Engineer: The binder covers a mostly helical surface, edged by loops, on UPF0147 protein GF311_01130.

The target sequence is: MSTGKEFTEEVKEAFENVEKLLNGMMKDRSVPRNIKRVAQRAIDALHNEEESPGVIASNVIYMVDDLSQDPNIPFHVRTSVYRILSLLENIQD

The starting binder, a nanobody, is: QLQLVESGGGLVQAGGSMRLSCAASRNIRSYVTGWHRQAPGKQRELVAKIKSWGIGYADSVKGRFTISRDNTKNTVYLQMNSLKVEDTAVYYCAAENLSDQDLYWGQGTQVTVSS

Predicted complex (target, then binder):
Amino acid sequence: MSTGKEFTEEVKEAFENVEKLLNGMMKDRSVPRNIKRVAQRAIDALHNEEESPGVIASNVIYMVDDLSQDPNIPFHVRTSVYRILSLLENIQD
Amino acid sequence: QLQLVESGGGLVQAGGSMRLSCAASRNIRSYVTGWHRQAPGKQRELVAKIKSWGIGYADSVKGRFTISRDNTKNTVYLQMNSLKVEDTAVYYCAAENLSDQDLYWGQGTQVTVSS
Repeated sequence: MSTGKEFTEEVKEAFENVEKLLNGMMKDRSVPRNIKRVAQRAIDALHNEEESPGVIASNVIYMVDDLSQDPNIPFHVRTSVYRILSLLENIQD
Repeated sequence: QLQLVESGGGLVQAGGSMRLSCAASRNIRSYVTGWHRQAPGKQRELVAKIKSWGIGYADSVKGRFTISRDNTKNTVYLQMNSLKVEDTAVYYCAAENLSDQDLYWGQGTQVTVSS
């Protein structure tokens, strides 16, 4: 295990699951455009190959946390946002 | 809308090396991209795939083939070393954007390995 945390199977699995949730929002016709815009920025951040896993996780958390504060998001979107936050909260460099 | 164009195929002797390239018509950073191949009389099979946090290979090519991607050139590469006659196939570039649920294919490039 060289640096350990950057490419662990735990991190890969978490990022894979986060991407699936974000893409689910993108495909869902009931999700408003402003929420899809945030989801797309989060997908782009997830694919930032110039950053470490911890920085990627922090950036995505920052972007989607604003969605958790929106009282008007659909319930299933709110549930997905909380799942994304849970998947990323312990990813550190 | 995404176009993929393969190049680099041809005839090579067993034990030799060859590099395939796949040029995409736009940015592919968030795509899962890779290579499949289809030998005569067989089903198309995954050879290698690459995404931002991982690379996967078919067992039959591990250690011999290397996939890479240059996002600044929108290009995916397959370096094939220690080629065997069994690697003879048409090789197809593929890209999947999960946001669109679309799977895109190139037209394929023939790789023929002679003994």

Analyst: Every structure and binding effect here is computed rather than measured. Numbering is sequential along each chain, without an antibody scheme. The binder's CDR1 rests on target His47, while CDR3 reaches target Asn23 and Lys27. In CDR2, Lys51 forms salt bridges with target Glu16 and Glu19, and framework residues Arg69 and Asn71 engage target Glu49. Each candidate is compared with the incumbent, the best design so far.

Engineer: Is the L98Y candidate a better binder than the start?

Analyst: No, it is predicted to be poorer. In CDR3, Leu98 lies against target Asn23. Tyrosine also reaches target Lys27, but binder Ser99 loses its hydrogen bond to Asn23. The larger ring may unsettle the loop.

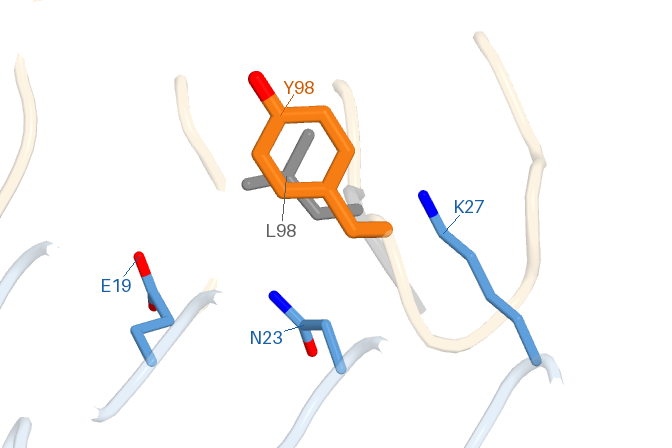
L98Y near target Glu19, Asn23 and Lys27, with the old side chain gray, the new one orange and target residues blue. Throughout, dashed lines are the polar contacts of just the one model drawn; only those that persist from model to model count as bonds in the text.

Engineer: Is S52L likely to hurt the interaction?

Analyst: Yes, the predicted damage is large. Ser52 in CDR2 nestles against target His47 and Glu49, hydrogen bonding to both. With leucine, no reliable binding pose emerges, plausibly because it adds bulk and has no hydroxyl.

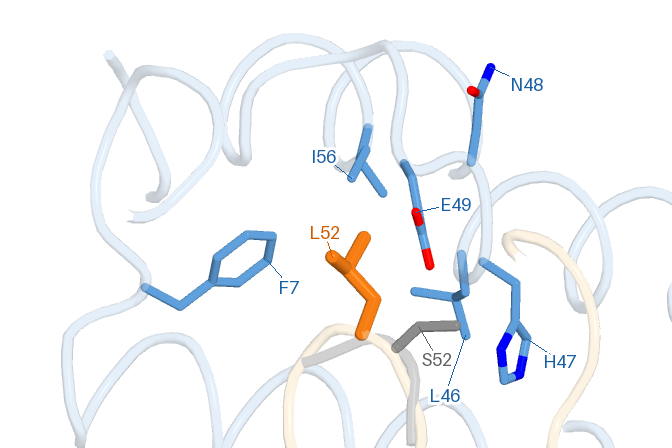
S52L near target Leu46, His47 and Glu49.

Engineer: Would you expect L98T with S99Y to loosen the binder's hold?

Analyst: No, the modelled hold is about unchanged, so the start remains the incumbent. Binder Thr98 only grazes target Glu19 and Asn23. Binder Tyr99 gives up serine's bond to Asn23, but leans on that residue and makes a backbone hydrogen bond with target Lys27. Gains and losses may cancel.

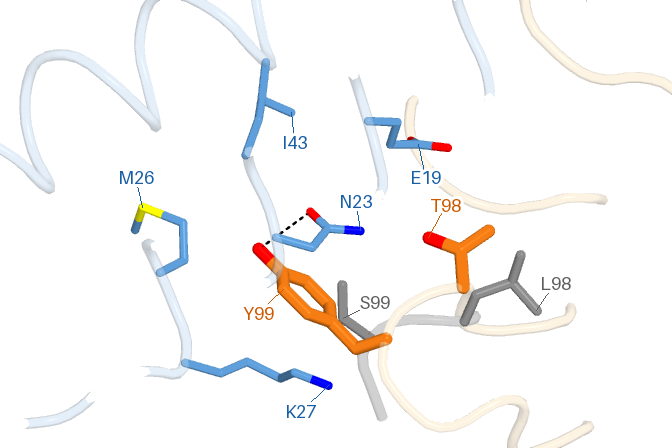
L98T and S99Y near target Glu19, Asn23 and Lys27, with the old binder overlaid on the new pose.

Engineer: How would binding shift with R29S and S99F?

Analyst: It is predicted to weaken. In CDR1, Arg29's packing against target His47 gives way to a backbone hydrogen bond from serine. Binder Phe99 loses the bond to target Asn23 and only brushes it and Lys27. This candidate cannot separate the two effects.

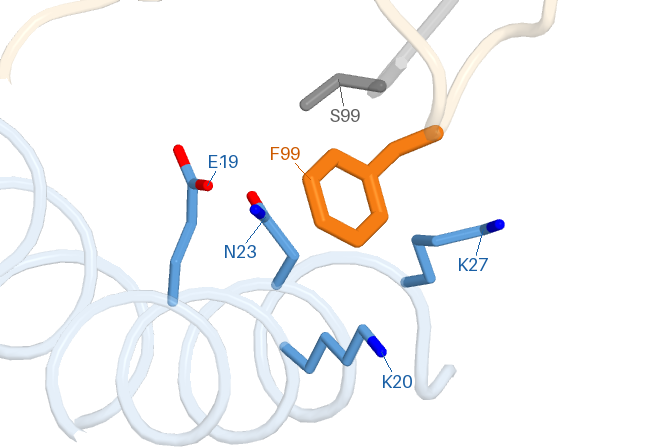
S99F near target Asn23 and Lys27, with the old binder overlaid on the new pose.

Engineer: Does the S30T candidate lose affinity?

Analyst: No, it gains predicted affinity and becomes the incumbent. Ser30 in CDR1 touches target His47, and threonine also reaches target Ile43. Its extra methyl group probably suits that nonpolar side chain. Binder Arg29 also gains a hydrogen bond to the His47 backbone.

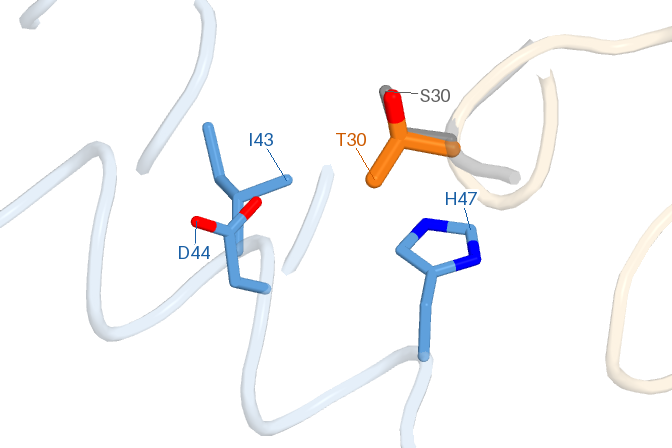
S30T near target Ile43, Asp44 and His47.

Engineer: With Thr30 carried forward, is W53Q worth making?

Analyst: Probably not, as binding is predicted to fall sharply. Trp53 in CDR2 sits among target Phe7, Lys12, Phe15, Glu16, Glu19, Leu46 and His47, and hydrogen bonds to Glu16. Glutamine yields no dependable pose. It can donate a hydrogen bond, but presumably cannot replace the broad ring.

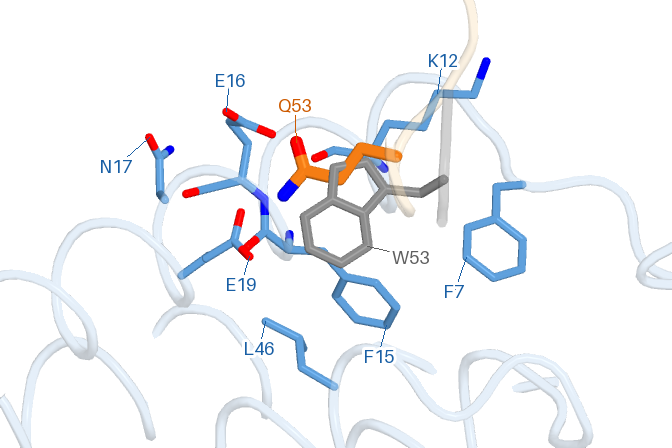
W53Q overlaid on the incumbent's pose, near target Phe7, Phe15, Glu16 and Leu46.

Engineer: Do R29Y and S99V make a better binder than the incumbent?

Analyst: No, a poorer one is predicted. Binder Tyr29 lies against target Asp44 and His47 but lacks arginine's hydrogen bonds to His47. Binder Val99 touches target Asn23, without serine's bond to it or contact with target Met26. Lost polar contacts at either site could be responsible.

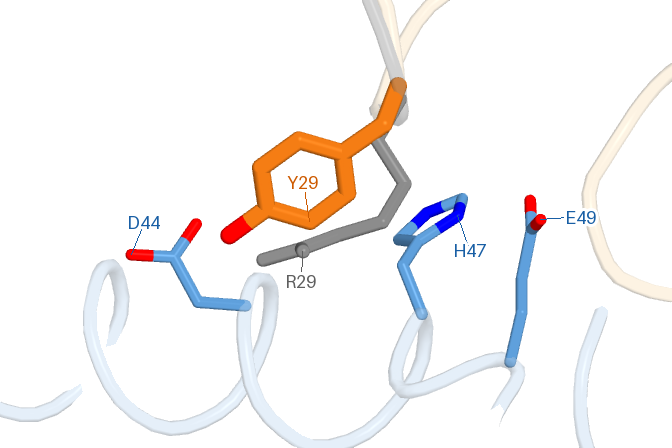
R29Y near target Asp44, His47 and Glu49.

Engineer: Is T30Y likely to harm the interaction?

Analyst: Yes, it is expected to. Tyrosine keeps threonine's contacts with target Ile43 and His47 and adds a hydrogen bond to target Asp44, but binder Arg29 loses a backbone hydrogen bond to His47. The ring may win its new contact by displacing the loop.

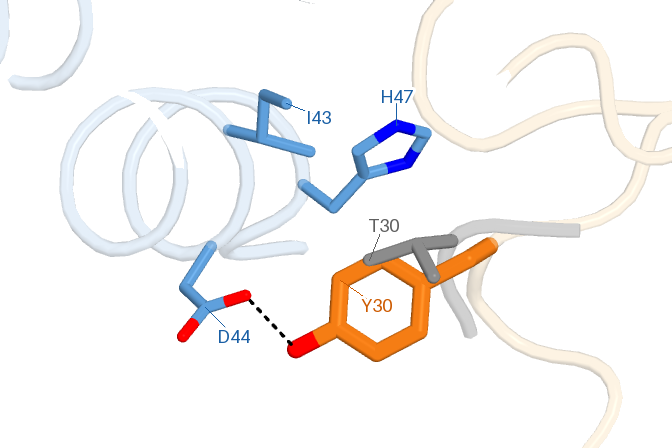
T30Y near target Ile43, Asp44 and His47.

Engineer: Would W53M loosen the hold?

Analyst: Yes, the modelled hold loosens greatly. Tryptophan's contacts, including target Phe7, Phe15 and Leu46, give way to an uncertain pose. Methionine is nonpolar but slender and flexible, which suggests that hydrophobicity alone is insufficient here.

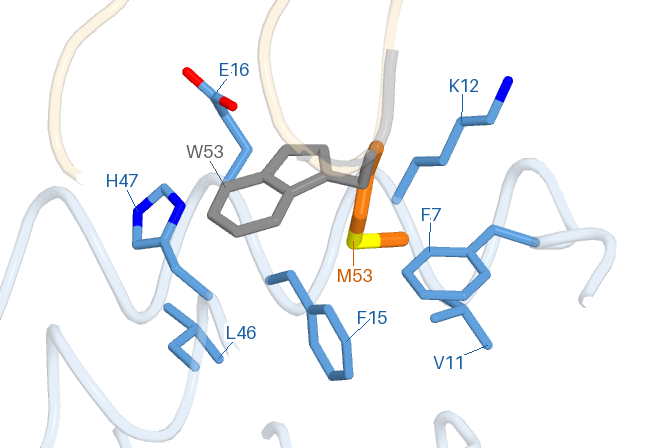
W53M overlaid on the incumbent's pose, near target Phe7, Phe15 and Leu46.

Engineer: How would L98Y shift binding now that the binder has Thr30?

Analyst: The prediction is again weaker binding. Binder Leu98 only skims target Glu19, Asn23 and Lys27. Tyrosine settles against target Glu16 and Glu19, hydrogen bonding to Glu16, while binder Ser99 again loses its bond to Asn23. The added contacts apparently do not repay the cost of fitting the ring.

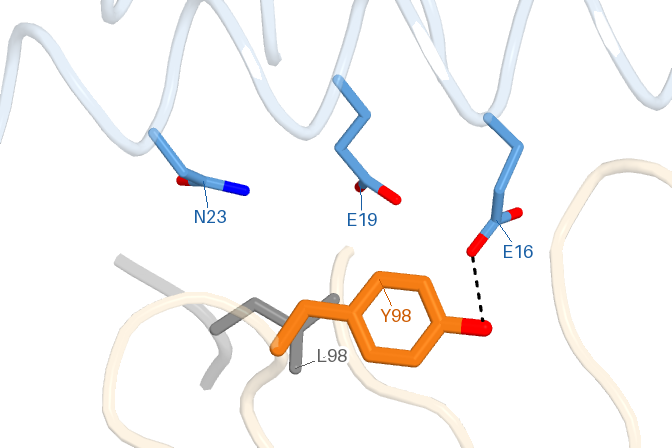
L98Y near target Glu16, Glu19 and Asn23.

Engineer: Does the candidate with R29T and W53Q lose affinity?

Analyst: Yes, the computed loss is large. The binder cannot be placed reliably without Arg29, which bonds to target His47, and Trp53 with its broad contacts. W53Q does similar damage alone, so this says little about R29T.

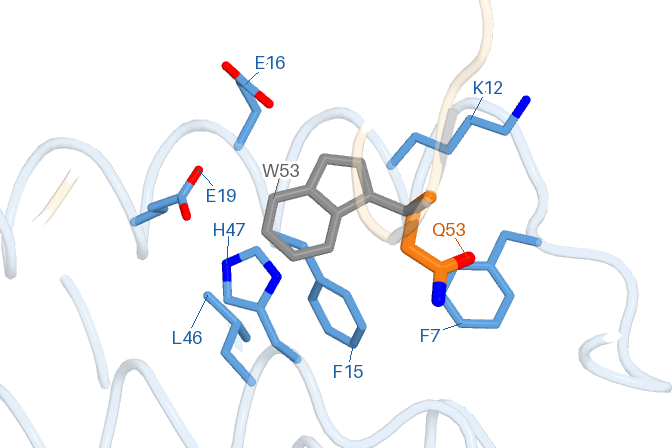
W53Q overlaid on the incumbent's pose, near target Phe15, Glu16 and His47.

Engineer: Is S52G together with W53Q worthwhile?

Analyst: Probably not, since a steep drop in binding is predicted. The edits remove the hydroxyl beside target His47 and Glu49 and the ring against target Phe15, and no trustworthy pose remains. Any flexibility from glycine seems unable to offset W53Q.

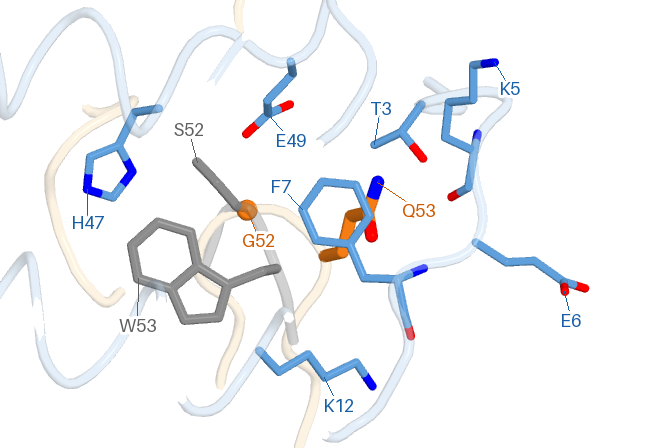
S52G and W53Q overlaid on the incumbent's pose, near target Phe7, His47 and Glu49.

Engineer: Is the candidate with L98G and Q101D a better binder?

Analyst: Yes, it is predicted to be better, and it becomes the incumbent. In CDR3, Asp101 keeps glutamine's packing against target Lys27 and adds a salt bridge to it. Binder Gly98, like leucine, makes little contact. Binder Asp70 now meets target Met1, while binder Ser99 loses its bond to target Asn23. Charge pairing is a plausible reason for the gain, but neither edit is tested alone.

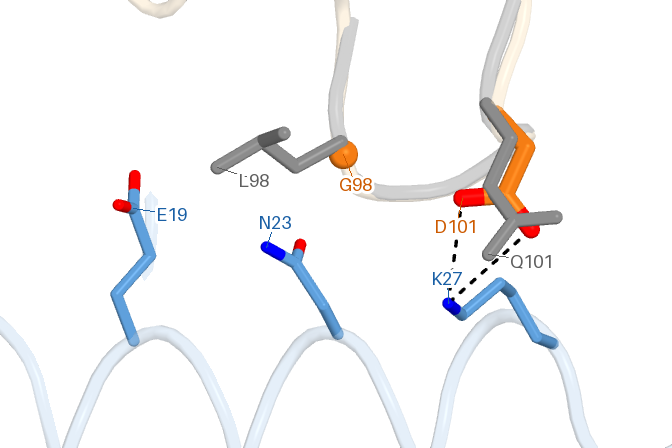
L98G and Q101D near target Glu19, Asn23 and Lys27.

Engineer: On that incumbent, is R29S likely to hurt?

Analyst: No, predicted binding stays about the same, and the incumbent keeps Arg29. Serine loses arginine's packing on target His47 and its bonds to the backbone of target Asp44 and His47, but its own backbone still bonds to His47. The arginine side chain therefore seems dispensable here. That hints that S99F causes the loss when paired with R29S, though the background differs.

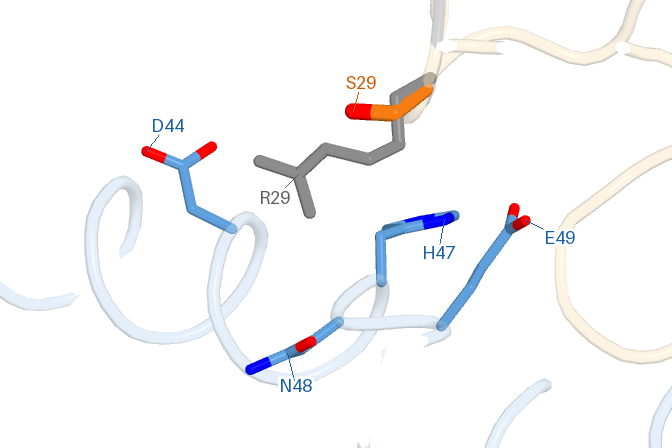
R29S near target Asp44, His47 and Glu49.

Engineer: Would you expect D100T to loosen the hold?

Analyst: No, the modelled hold tightens, making this the incumbent. At this CDR3 position, aspartate and threonine both scarcely reach target Lys27, so direct contacts do not explain the gain. Binder Ser99 regains its bond to target Asn23, while binder Arg29 loses its bond to the target His47 backbone. An effect on loop shape is possible.

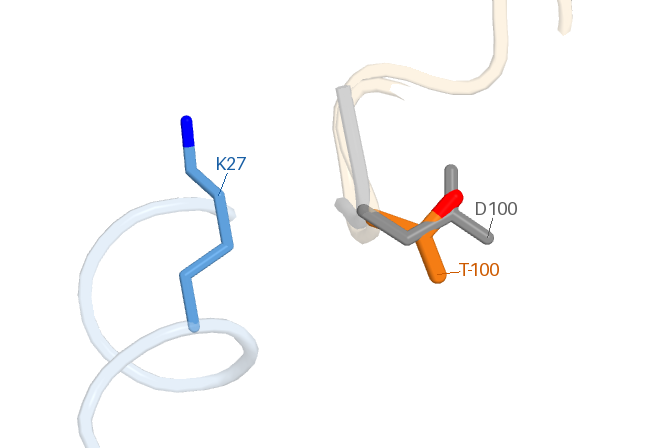
D100T near target Lys27.

Engineer: How would binding shift with W53R?

Analyst: It is predicted to weaken greatly. Tryptophan's packing and its bond to target Glu16 give way to no credible pose. Arginine might in principle pair with target Glu16 or Glu19, but charge apparently cannot replace the ring against target Phe7, Phe15 and Leu46.

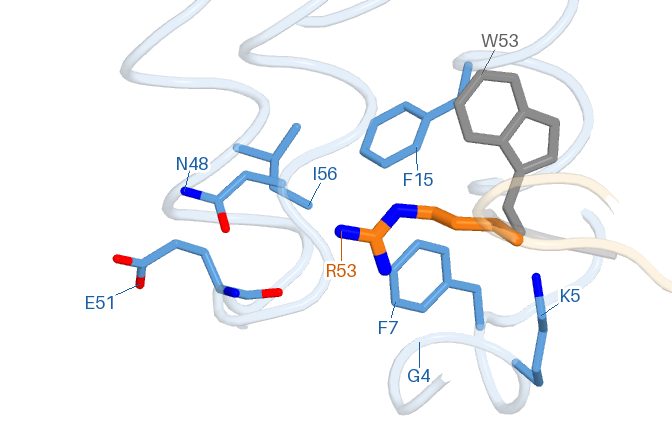
W53R overlaid on the incumbent's pose, near target Phe7, Phe15 and Glu51.

Engineer: Which design is best overall?

Analyst: The one carrying S30T, L98G, D100T and Q101D. It is predicted to bind far better than the start, with a confidently modelled interface.

Its sequence is: QLQLVESGGGLVQAGGSMRLSCAASRNIRTYVTGWHRQAPGKQRELVAKIKSWGIGYADSVKGRFTISRDNTKNTVYLQMNSLKVEDTAVYYCAAENGSTDDLYWGQGTQVTVSS

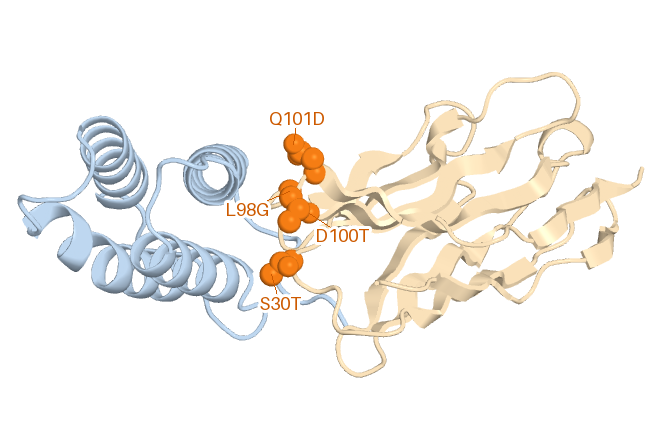
The final complex, with the target pale blue, the binder pale orange and side chains that differ from the start as orange spheres.

Engineer: What does this target want from a binder?

Analyst: The predictions favor an interface anchored on CDR2: Trp53 across the patch around target Phe15, a small, polar Ser52 beside target His47 and Glu49, and a positive Lys51 facing target Glu16 and Glu19. Binder Arg69 and Asn71 also engage Glu49, though they and Lys51 are never varied.

In CDR1, they favor a compact threonine at position 30 against target Ile43, while position 29 accepts arginine or serine. In CDR3, they favor Gly98 together with an acidic Asp101 facing target Lys27, plus Thr100. Binder Ser99 suits target Asn23, although that hydrogen bond is not essential.

Above all, they argue against replacing binder Trp53 or putting leucine at position 52. They also disfavor tyrosine at binder positions 30 and 98, where extra contacts come with weaker predicted binding.